# Varying a nanobody against an integrase-like protein

The target was an integrase-like protein from Rhizobiaceae.

Target sequence: MYRKEMRVREYPWNESDKSAKCRVRRAGASYYLYVSDLPDIRSAAWFLRKGKRVIASGITSEMPTALAQVEHAFENWTSNAWRVHG

Starting nanobody, numbered sequentially along the chain: EVQLVESGGGLVQPGGSLTLSCAASGFTVSGALMAWYRQAPGKKRELVAGIFVGGATQYMDSVKGRFTISRDNAKNSVYLQMNSLRAEDTAVYYCATITVKIIGDDDSKIVFLWGQGTLVTVSS

Backbone model:
């Protein structure tokens, strides 16, 4: 059964050897998405930042998953920011 | 100076319980991704449990329902409650912090630090 391929939003990822980062503007605010591969511990970590404040973070087993997770966290945060206070 | 000090390891029988503690200094645990990793002989370190900025938690599948990570912000400490221990849980357990240092307007670096580890042996 083919999962409906998700319309992958194009994020302006700037990738390096062990990390990827991008800045996305939405609704007048700048957000910073950052992902780092941590192969020595079989992990990848991600952070979502609004301005200078880290608003979400996570860790998972590999880079492609971490990239998807931070993009999902960003879309979820910006879709629900008006309802969430804490 | 940033330090993480683990304690609470020891020898325990299968089915038993232990509580691991991680006292942090030099930074505030509430603003950091804190995690417990473990390393069994001959294996790479692997994530056991994490507690994230914002309070969400994550566990490896084999420990879900048995292990609980928690944070005490007043004591600047993180804990791992381990119940229903199995021989497979034998490992050195490490407390880790993974934080972000903002370097510039659009740039950050991950800051990563380990404690020295505490040995948990589940015999049988």
């Amino acid at each position: 059964m083919y999962r409906k391929e998700m319309r992958v939003r194009e994020y302006p990822w700037n990738e390096s050897d062990k990390s990827a980062k991008c800045r996305v503007r939405r609704a007048g605010a700048s957000y910073y998405l950052y992902v780092s591969d941590l192969p020595d511990i079989r992990s990848a970590a991600w952070f979502l930042r609004k301005g200078k404040r880290v608003i979400a973070s996570g860790i998972t087993s590999e880079m492609p998953t971490a990239l998807a997770q931070v993009e999902h966290a960003f879309e979820n945060w910006t879709s629900n920011a008006w309802r969430v206070h804490g | 100076e940033v330090q993480l000090v683990e304690s609470g390891g020891g020898l325990v029988q299968p089915g038993g319980s232990l509580t691991l503690s991680c006292a942090a200094s030099g930074f505030t645990v509430s603003g950091a991704l804190m995690a417990w990793y473990r390393q069994a002989p001959g294996k790479k370190r692997e994530l056991v449990a994490g507690i994230f900025v914002g309070g969400a938690t994550q566990y490896m599948d084999s420990v879900k329902g048995r292990f609980t990570i928690s944070r005490d912000n007043a004591k600047n400490s993180v804990y791992l409650q381990m119940n229903s221990l199995r021989a497979e849980d034998t490992a050195v357990y490490y407390c880790a912090t993974i934080t972000v240092k903002i370097i510039g307007d659009d740039d950050s670096k991950i800051v990563f630090l380990w404690g020295q580890g505490t040995l948990v042996t589940v015999s049988s």

All structures and all effects on binding were predicted by computer, and none was measured.

## 1. K109V

Lys109, in the binder's CDR3 loop, had no consistent contact with the target. Replacing it with valine left predicted binding unchanged.

Val109 found no partner either, although binder Ile98 gained a contact with target Ile59. A side chain so little involved could probably lose its charge and length at little cost. The starting design remained the reference, the best design so far and the parent of the next mutant.

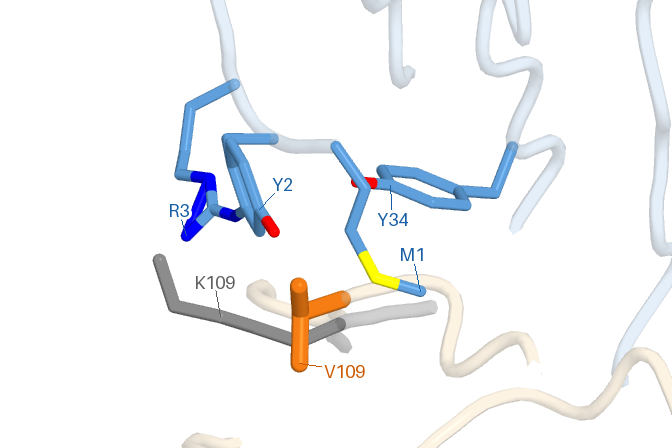
K109V is shown with the old side chain in gray, the new one in orange, and target Met1, Tyr2, Arg3 and Tyr34 in blue. The close-ups each come from a single predicted structure, whose polar contacts are dashed; a bond that most other predictions lack is treated as absent in the text.

## 2. D107I

Binder Asp107, in CDR3, formed a salt bridge with target Lys21. Isoleucine in its place was expected neither to help nor to hurt, and the mutation was not kept.

Ile107 rested against target Tyr34 instead, while neighboring binder Asp106 lost its salt bridge with target Arg23. The nonpolar contact may have offset these losses, or the charge pairs may have been worth little, as is common when water competes for them.

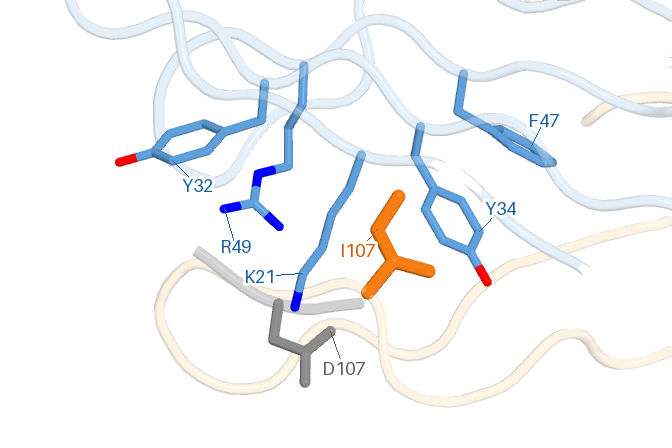
D107I is shown with target Lys21, Tyr32, Tyr34, Phe47 and Arg49.

## 3. I102Q

This mutation put a polar glutamine in place of CDR3 Ile102, which lay against target Arg49 and Lys52. Predicted binding stayed about level, so the reference stood.

Gln102 only grazed Arg49. Binder Ile98 picked up target Ile59, and binder Asp106 traded its contacts with target Arg23 and Tyr32 for a backbone hydrogen bond to target Lys21. Either the isoleucine's packing mattered little or these shifts made up for it.

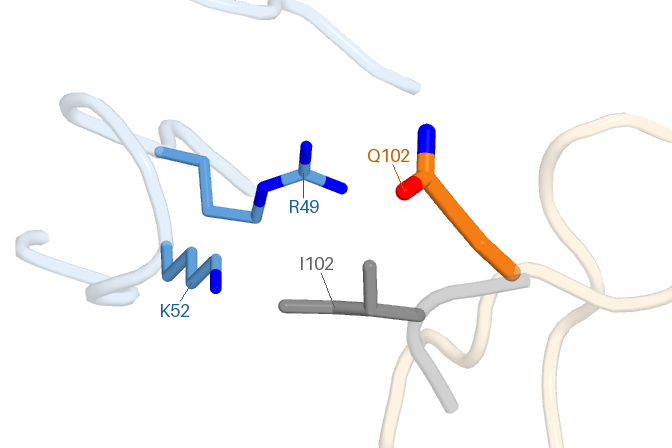
I102Q appears beside target Arg49 and Lys52.

## 4. L33V

Leu33, in the binder's CDR1, sat against Gly58 on a target strand. Shortening it to valine made no appreciable difference to predicted binding, and the mutant was set aside.

Val33 touched target Phe47 instead. In the binder's framework, Leu47 lost target Ile59 and Lys44 approached the similarly charged target Arg42, while CDR3 Ile98 gained target Leu38. The smaller residue seems to have redistributed the packing without a net gain.

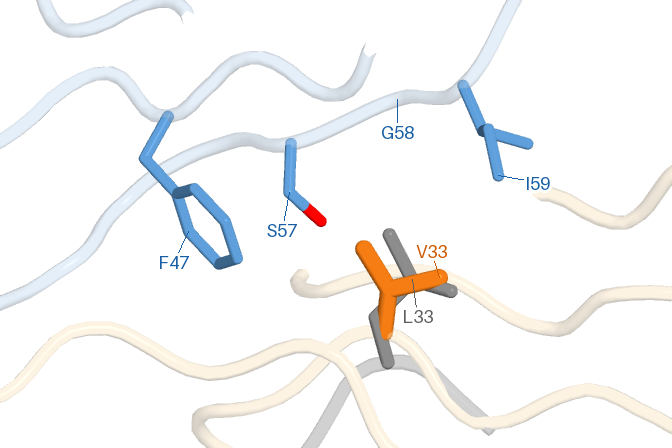
L33V is drawn with target Phe47, Ser57, Gly58 and Ile59.

## 5. I102Y

Binder Ile102, which leaned on target Arg49 and Lys52, was changed to tyrosine. The mutant was predicted to bind about as well as the reference and did not replace it.

Tyr102 kept both partners, as suits a flat ring beside long basic side chains. Elsewhere, binder Ile98 gained target Leu38, binder Asp106 lost target Tyr32, and binder Lys44 neared the like charge of target Arg42. With aliphatic, polar and aromatic residues faring alike, position 102 appeared permissive.

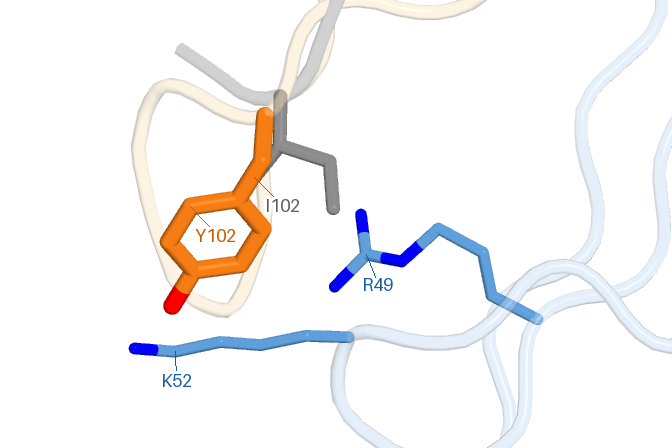
I102Y is shown next to target Arg49 and Lys52.

## 6. S108L

CDR3 Ser108 made a hydrogen bond to target Arg49. With leucine there, predicted binding was unchanged, and serine was retained.

Leucine has no hydroxyl, and the hydrogen bond gave way to packing against target Tyr34. A polar interaction had probably been exchanged for a nonpolar one of similar value.

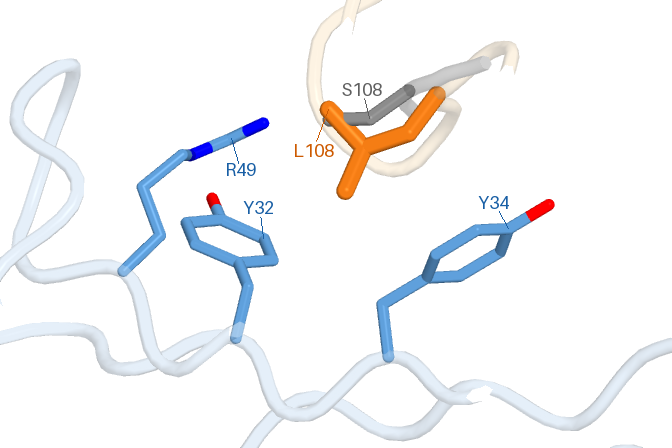
S108L appears with target Tyr32, Tyr34 and Arg49.

## 7. D107R

Here arginine reversed the charge of binder Asp107, the salt-bridge partner of target Lys21. The predicted effect on binding was neutral, leaving the reference in place.

Arg107 had no lasting target contact, and binder Asp106 lost its bridge to target Arg23. Meanwhile target Thr60 gained packing from binder Leu47 and a hydrogen bond from binder Gln58. These may have compensated, but tolerance of the opposite charge suggested that the Lys21 bridge was dispensable.

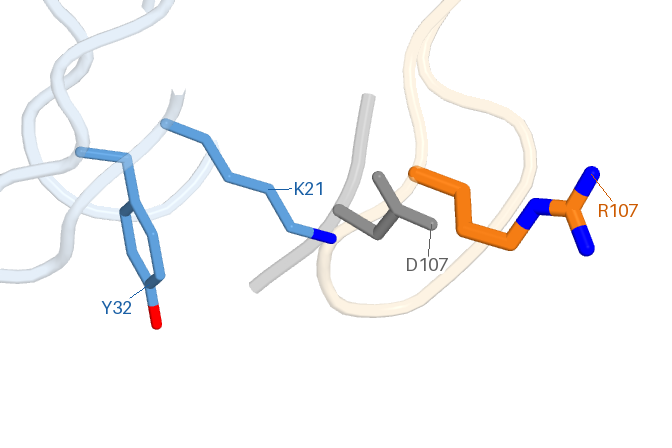
D107R is drawn with target Lys21 and Tyr32.

## 8. G104Q

Gly104, a CDR3 residue without a regular partner on the target, became glutamine. Predicted binding hardly moved, and the mutation was dropped.

Gln104 just brushed target Arg49. The loop apparently had room for a side chain and could spare glycine's flexibility, but so glancing a contact probably offered little in return.

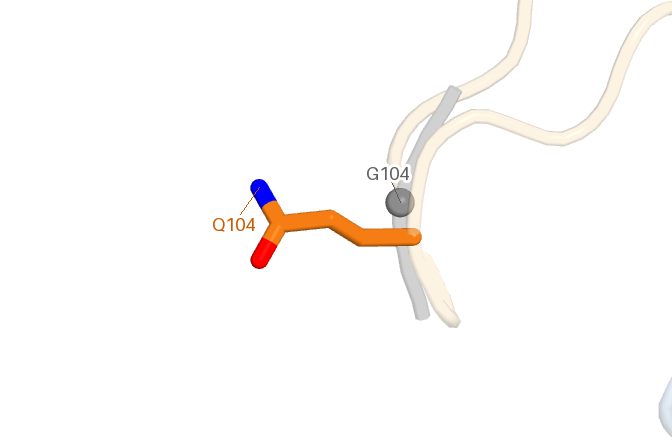
G104Q is shown with no target residue near enough to be drawn.

## 9. D107L

Leucine, similar in shape to aspartate but nonpolar, replaced binder Asp107, which paired with target Lys21. No change in binding was expected, and the starting design continued as the reference.

Leu107 lightly touched target Lys21 and Arg49. Binder Ile98 gained target Leu38, and binder Lys44 came near the positive charge of target Arg42. Isoleucine, arginine and leucine had now all matched aspartate, suggesting that a salt bridge can be conspicuous in a model and still contribute little.

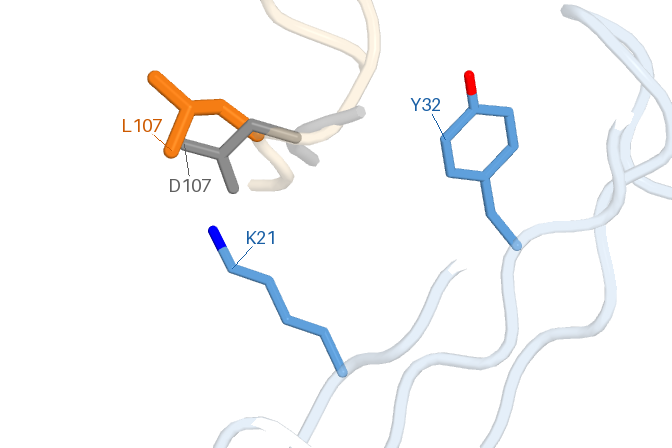
D107L appears beside target Lys21 and Tyr32.

## 10. I110A

CDR3 Ile110, which pressed against Tyr34, Ser36 and Phe47 on the target's strands, was cut back to alanine. Predicted binding improved, and this mutant became the reference.

Ala110 made a backbone hydrogen bond to Tyr34. Binder Val100 also gained contact with that tyrosine, and binder Ile98 with target Leu38, although binder Asp106 lost its bridge to target Arg23 and binder Ser108 its hydrogen bond to target Arg49. The bulky isoleucine may have held the loop away from the strand, so that trimming it let the main chain settle closer.

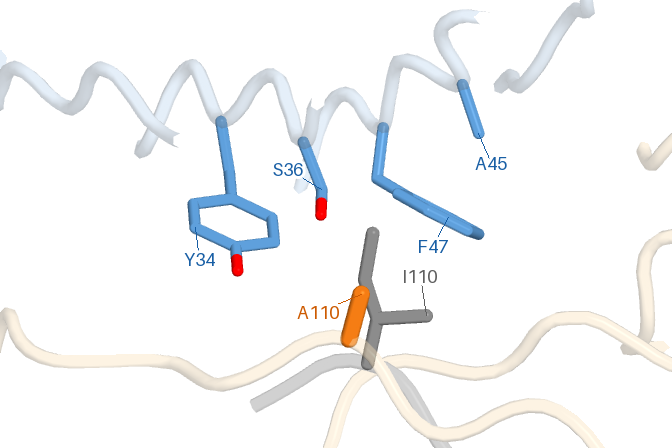
I110A is shown with target Tyr34, Ser36, Ala45 and Phe47.

## 11. L33I

In the new reference, CDR1 Leu33 contacted target Phe47, Ser57, Gly58 and Ile59. Switching to its isomer, isoleucine, was expected to help, and L33I+I110A took over as the reference.

Ile33 kept Phe47, Ser57 and Gly58, while both it and binder Leu47 lost target Ile59. The contacts alone did not explain the gain. Isoleucine branches near the backbone like valine but retains leucine's volume, a combination that may have fitted better, though valine had been tested in a different background.

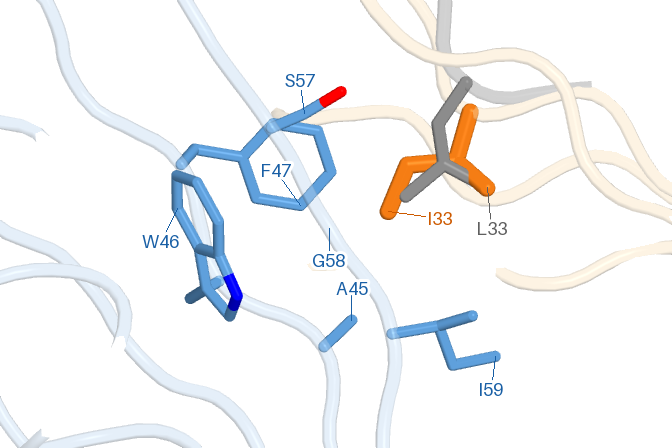
L33I is drawn with target Ala45, Trp46, Phe47, Ser57, Gly58 and Ile59.

## 12. V111I

Val111 in CDR3 made no persistent contact with the target. Enlarging it to isoleucine left predicted binding where it was, so valine stayed.

Ile111 was equally uninvolved. Neighboring side chains in an extended segment often point opposite ways, and this one may have faced away from the target.

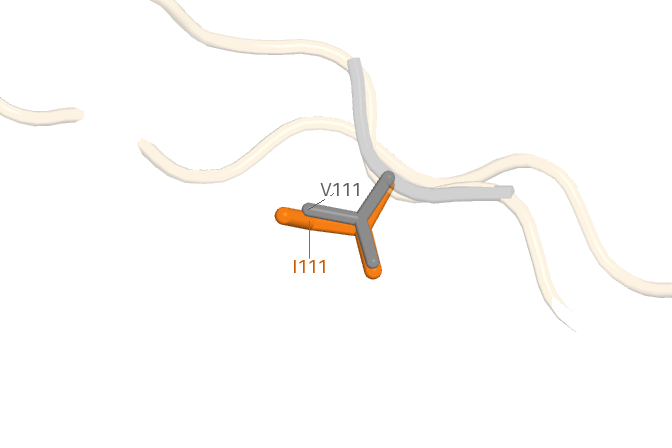
V111I appears without target residues, none being close enough to draw.

## 13. V53Y

Val53, in the binder's CDR2, lay along the target strand formed by Val54, Ile55, Ala56 and Ser57, with a backbone hydrogen bond to Ser57. Tyrosine at this position reduced predicted binding and was not carried forward.

Tyr53 preserved the hydrogen bond and most of the packing, but no longer nestled against Ser57. The large ring was probably a poorer match than compact valine for a site so close to the target's main chain.

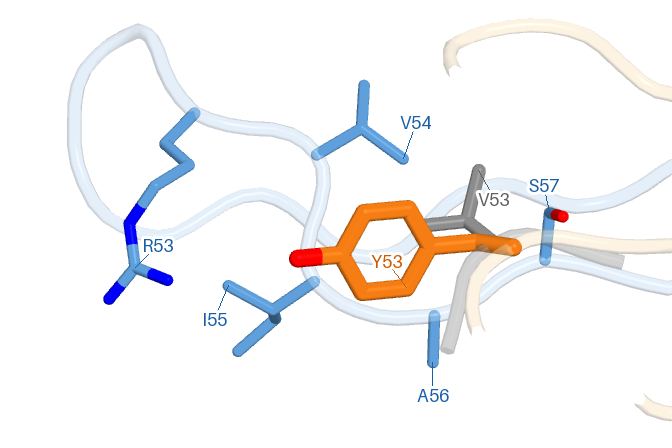
V53Y is shown with target Arg53, Val54, Ile55, Ala56 and Ser57.

## 14. V53L

Leucine next replaced binder Val53, which touched target Val54 through Ser57 and shared a backbone hydrogen bond with the serine. The mutation was expected to hurt, and the reference kept its valine.

Leu53 still met target Val54, Ile55 and Ala56, but lost both the packing and the hydrogen bond at Ser57. Binder Ile98 also parted from target Ala45. Since both larger residues fared worse, the site seemed to prefer valine's small, beta-branched shape. The hydrogen bond could not be the whole explanation, because tyrosine had kept it.

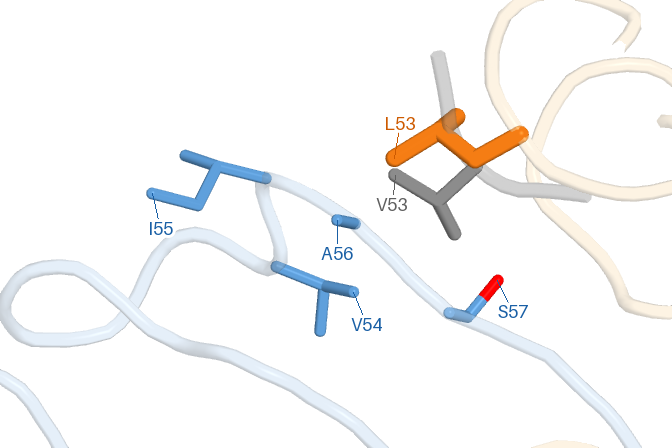
V53L appears alongside target Val54, Ile55, Ala56 and Ser57.

## 15. V100L

CDR3 Val100, in contact with the target's aromatic Tyr34 and Phe47, was lengthened to leucine. The result was improved predicted binding, making L33I+V100L+I110A the reference.

Leu100 held both aromatic partners and also reached target Arg49. Binder Ser108 regained its hydrogen bond to that arginine, and binder Asp106 added a backbone hydrogen bond to target Lys21. The longer side chain probably filled space that valine left open and may have steadied the nearby loop. The same substitution thus had opposite predicted effects at binder positions 53 and 100.

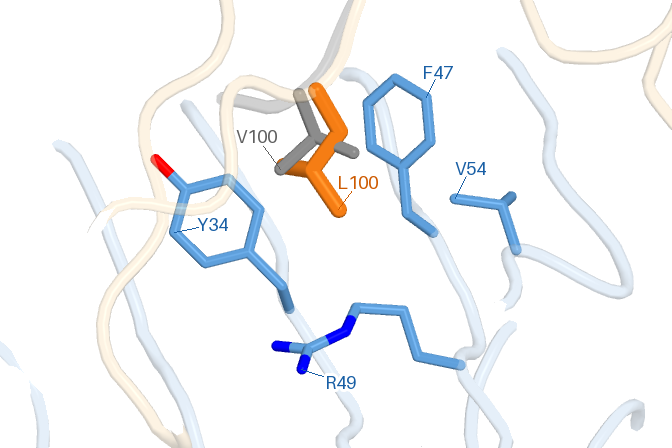
V100L is drawn with target Tyr34, Phe47, Arg49 and Val54.

## 16. F112L

Phe112, near the end of CDR3, rested on Ile41 in a target loop. With leucine substituted, predicted binding was improved, and the mutation joined the reference.

Leu112 touched the same isoleucine, so the contacts gave no clear reason. A smaller, more adaptable hydrophobic side chain may have sat more comfortably around Ile41, which the binder's framework residues Tyr37 and Trp114 also contacted.

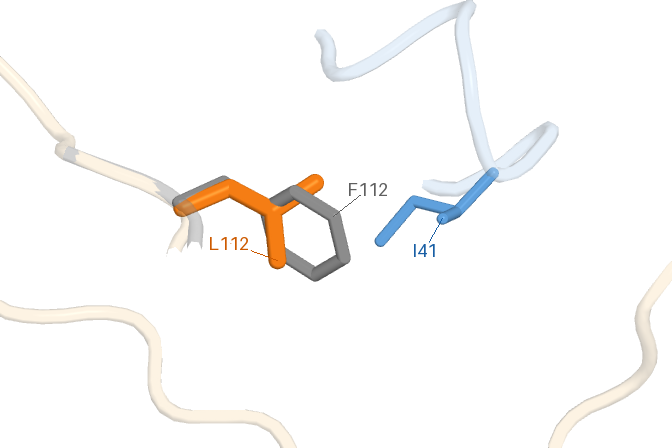
F112L is shown beside target Ile41.

## 17. K109M

By this stage binder Lys109 made faint contact with target Tyr34. Methionine, of similar length but uncharged, left predicted binding unchanged and was not adopted.

Met109 skimmed Tyr34 just as lysine had. Together with the earlier valine mutant, this suggested that neither charge nor shape counted for much at position 109.

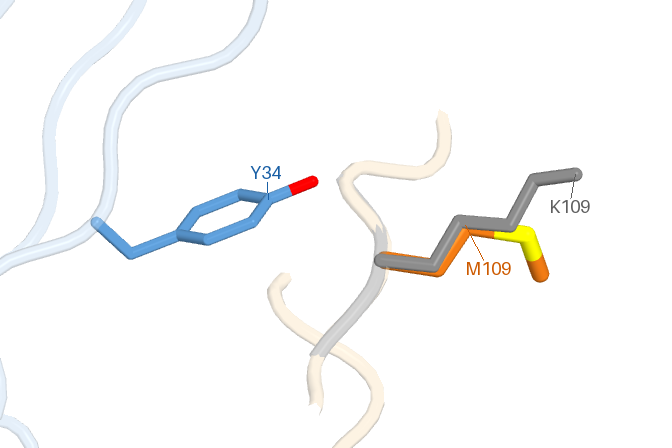
K109M appears with target Tyr34.

## 18. I98K

CDR3 Ile98, which sat against target Leu38, Ala45 and Phe47, was changed to lysine. Predicted binding was sharply reduced, and the mutant was discarded.

The binder could not be placed reliably on the target, so no new contacts could be assigned. A likely cause was the cost of stripping water from a charged amine and burying it among nonpolar residues that offer no countercharge.

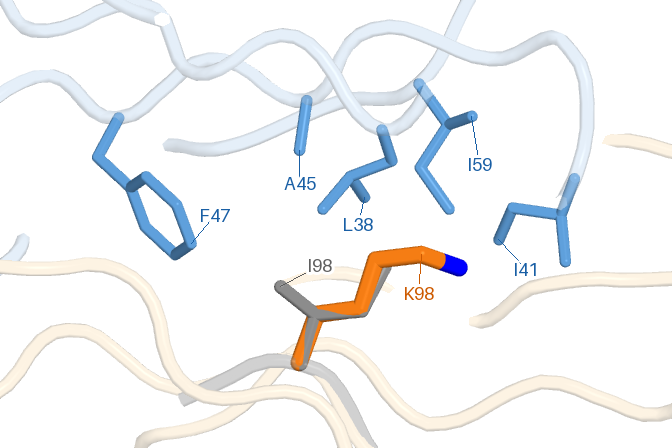
I98K is drawn with target Leu38, Ile41, Ala45, Phe47 and Ile59.

## The final design

The best design of the series was L33I+V100L+I110A+F112L. Its predicted binding was greatly improved over the starting nanobody, and its interface was modelled with confidence.

Final sequence: EVQLVESGGGLVQPGGSLTLSCAASGFTVSGAIMAWYRQAPGKKRELVAGIFVGGATQYMDSVKGRFTISRDNAKNSVYLQMNSLRAEDTAVYYCATITLKIIGDDDSKAVLLWGQGTLVTVSS

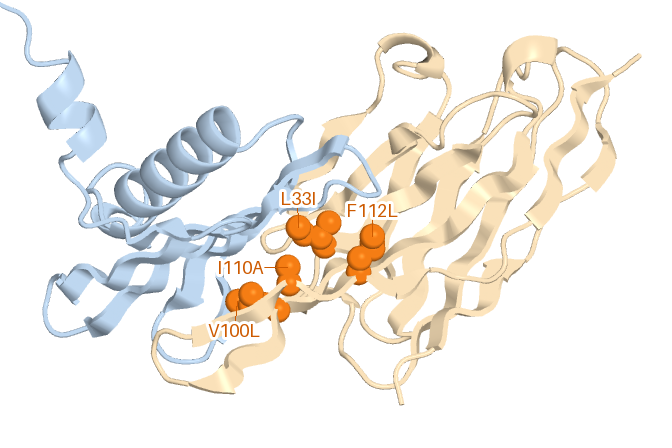
The whole final complex is shown with the target in pale blue, the binder in pale orange, and the side chains that differ from the start as orange spheres.

## What the target wanted from a binder

The predictions favored well-sized aliphatic side chains on the target's strands, especially around Phe47. Binder Ile33, Ile98 and Leu100 all met that residue. On the target, Ile33 also covered Ser57 and Gly58, Ile98 covered Leu38 and Ala45, and Leu100 reached Tyr34, Arg49 and Val54. Against target Ile41, leucine was preferred to phenylalanine at binder position 112, alongside framework Tyr37 and Trp114.

Where the binder formed backbone hydrogen bonds at positions 53 and 110, small residues were favored: valine by target Ser57 and alanine by target Tyr34. The substitutions tried at binder positions 102, 104, 107, 108, 109 and 111 made little predicted difference, even when they removed a salt bridge or hydrogen bond.

The predictions argued against extra bulk at binder positions 53 and 110 and, most strongly, against a charged lysine at position 98, where the target presented a hydrophobic patch.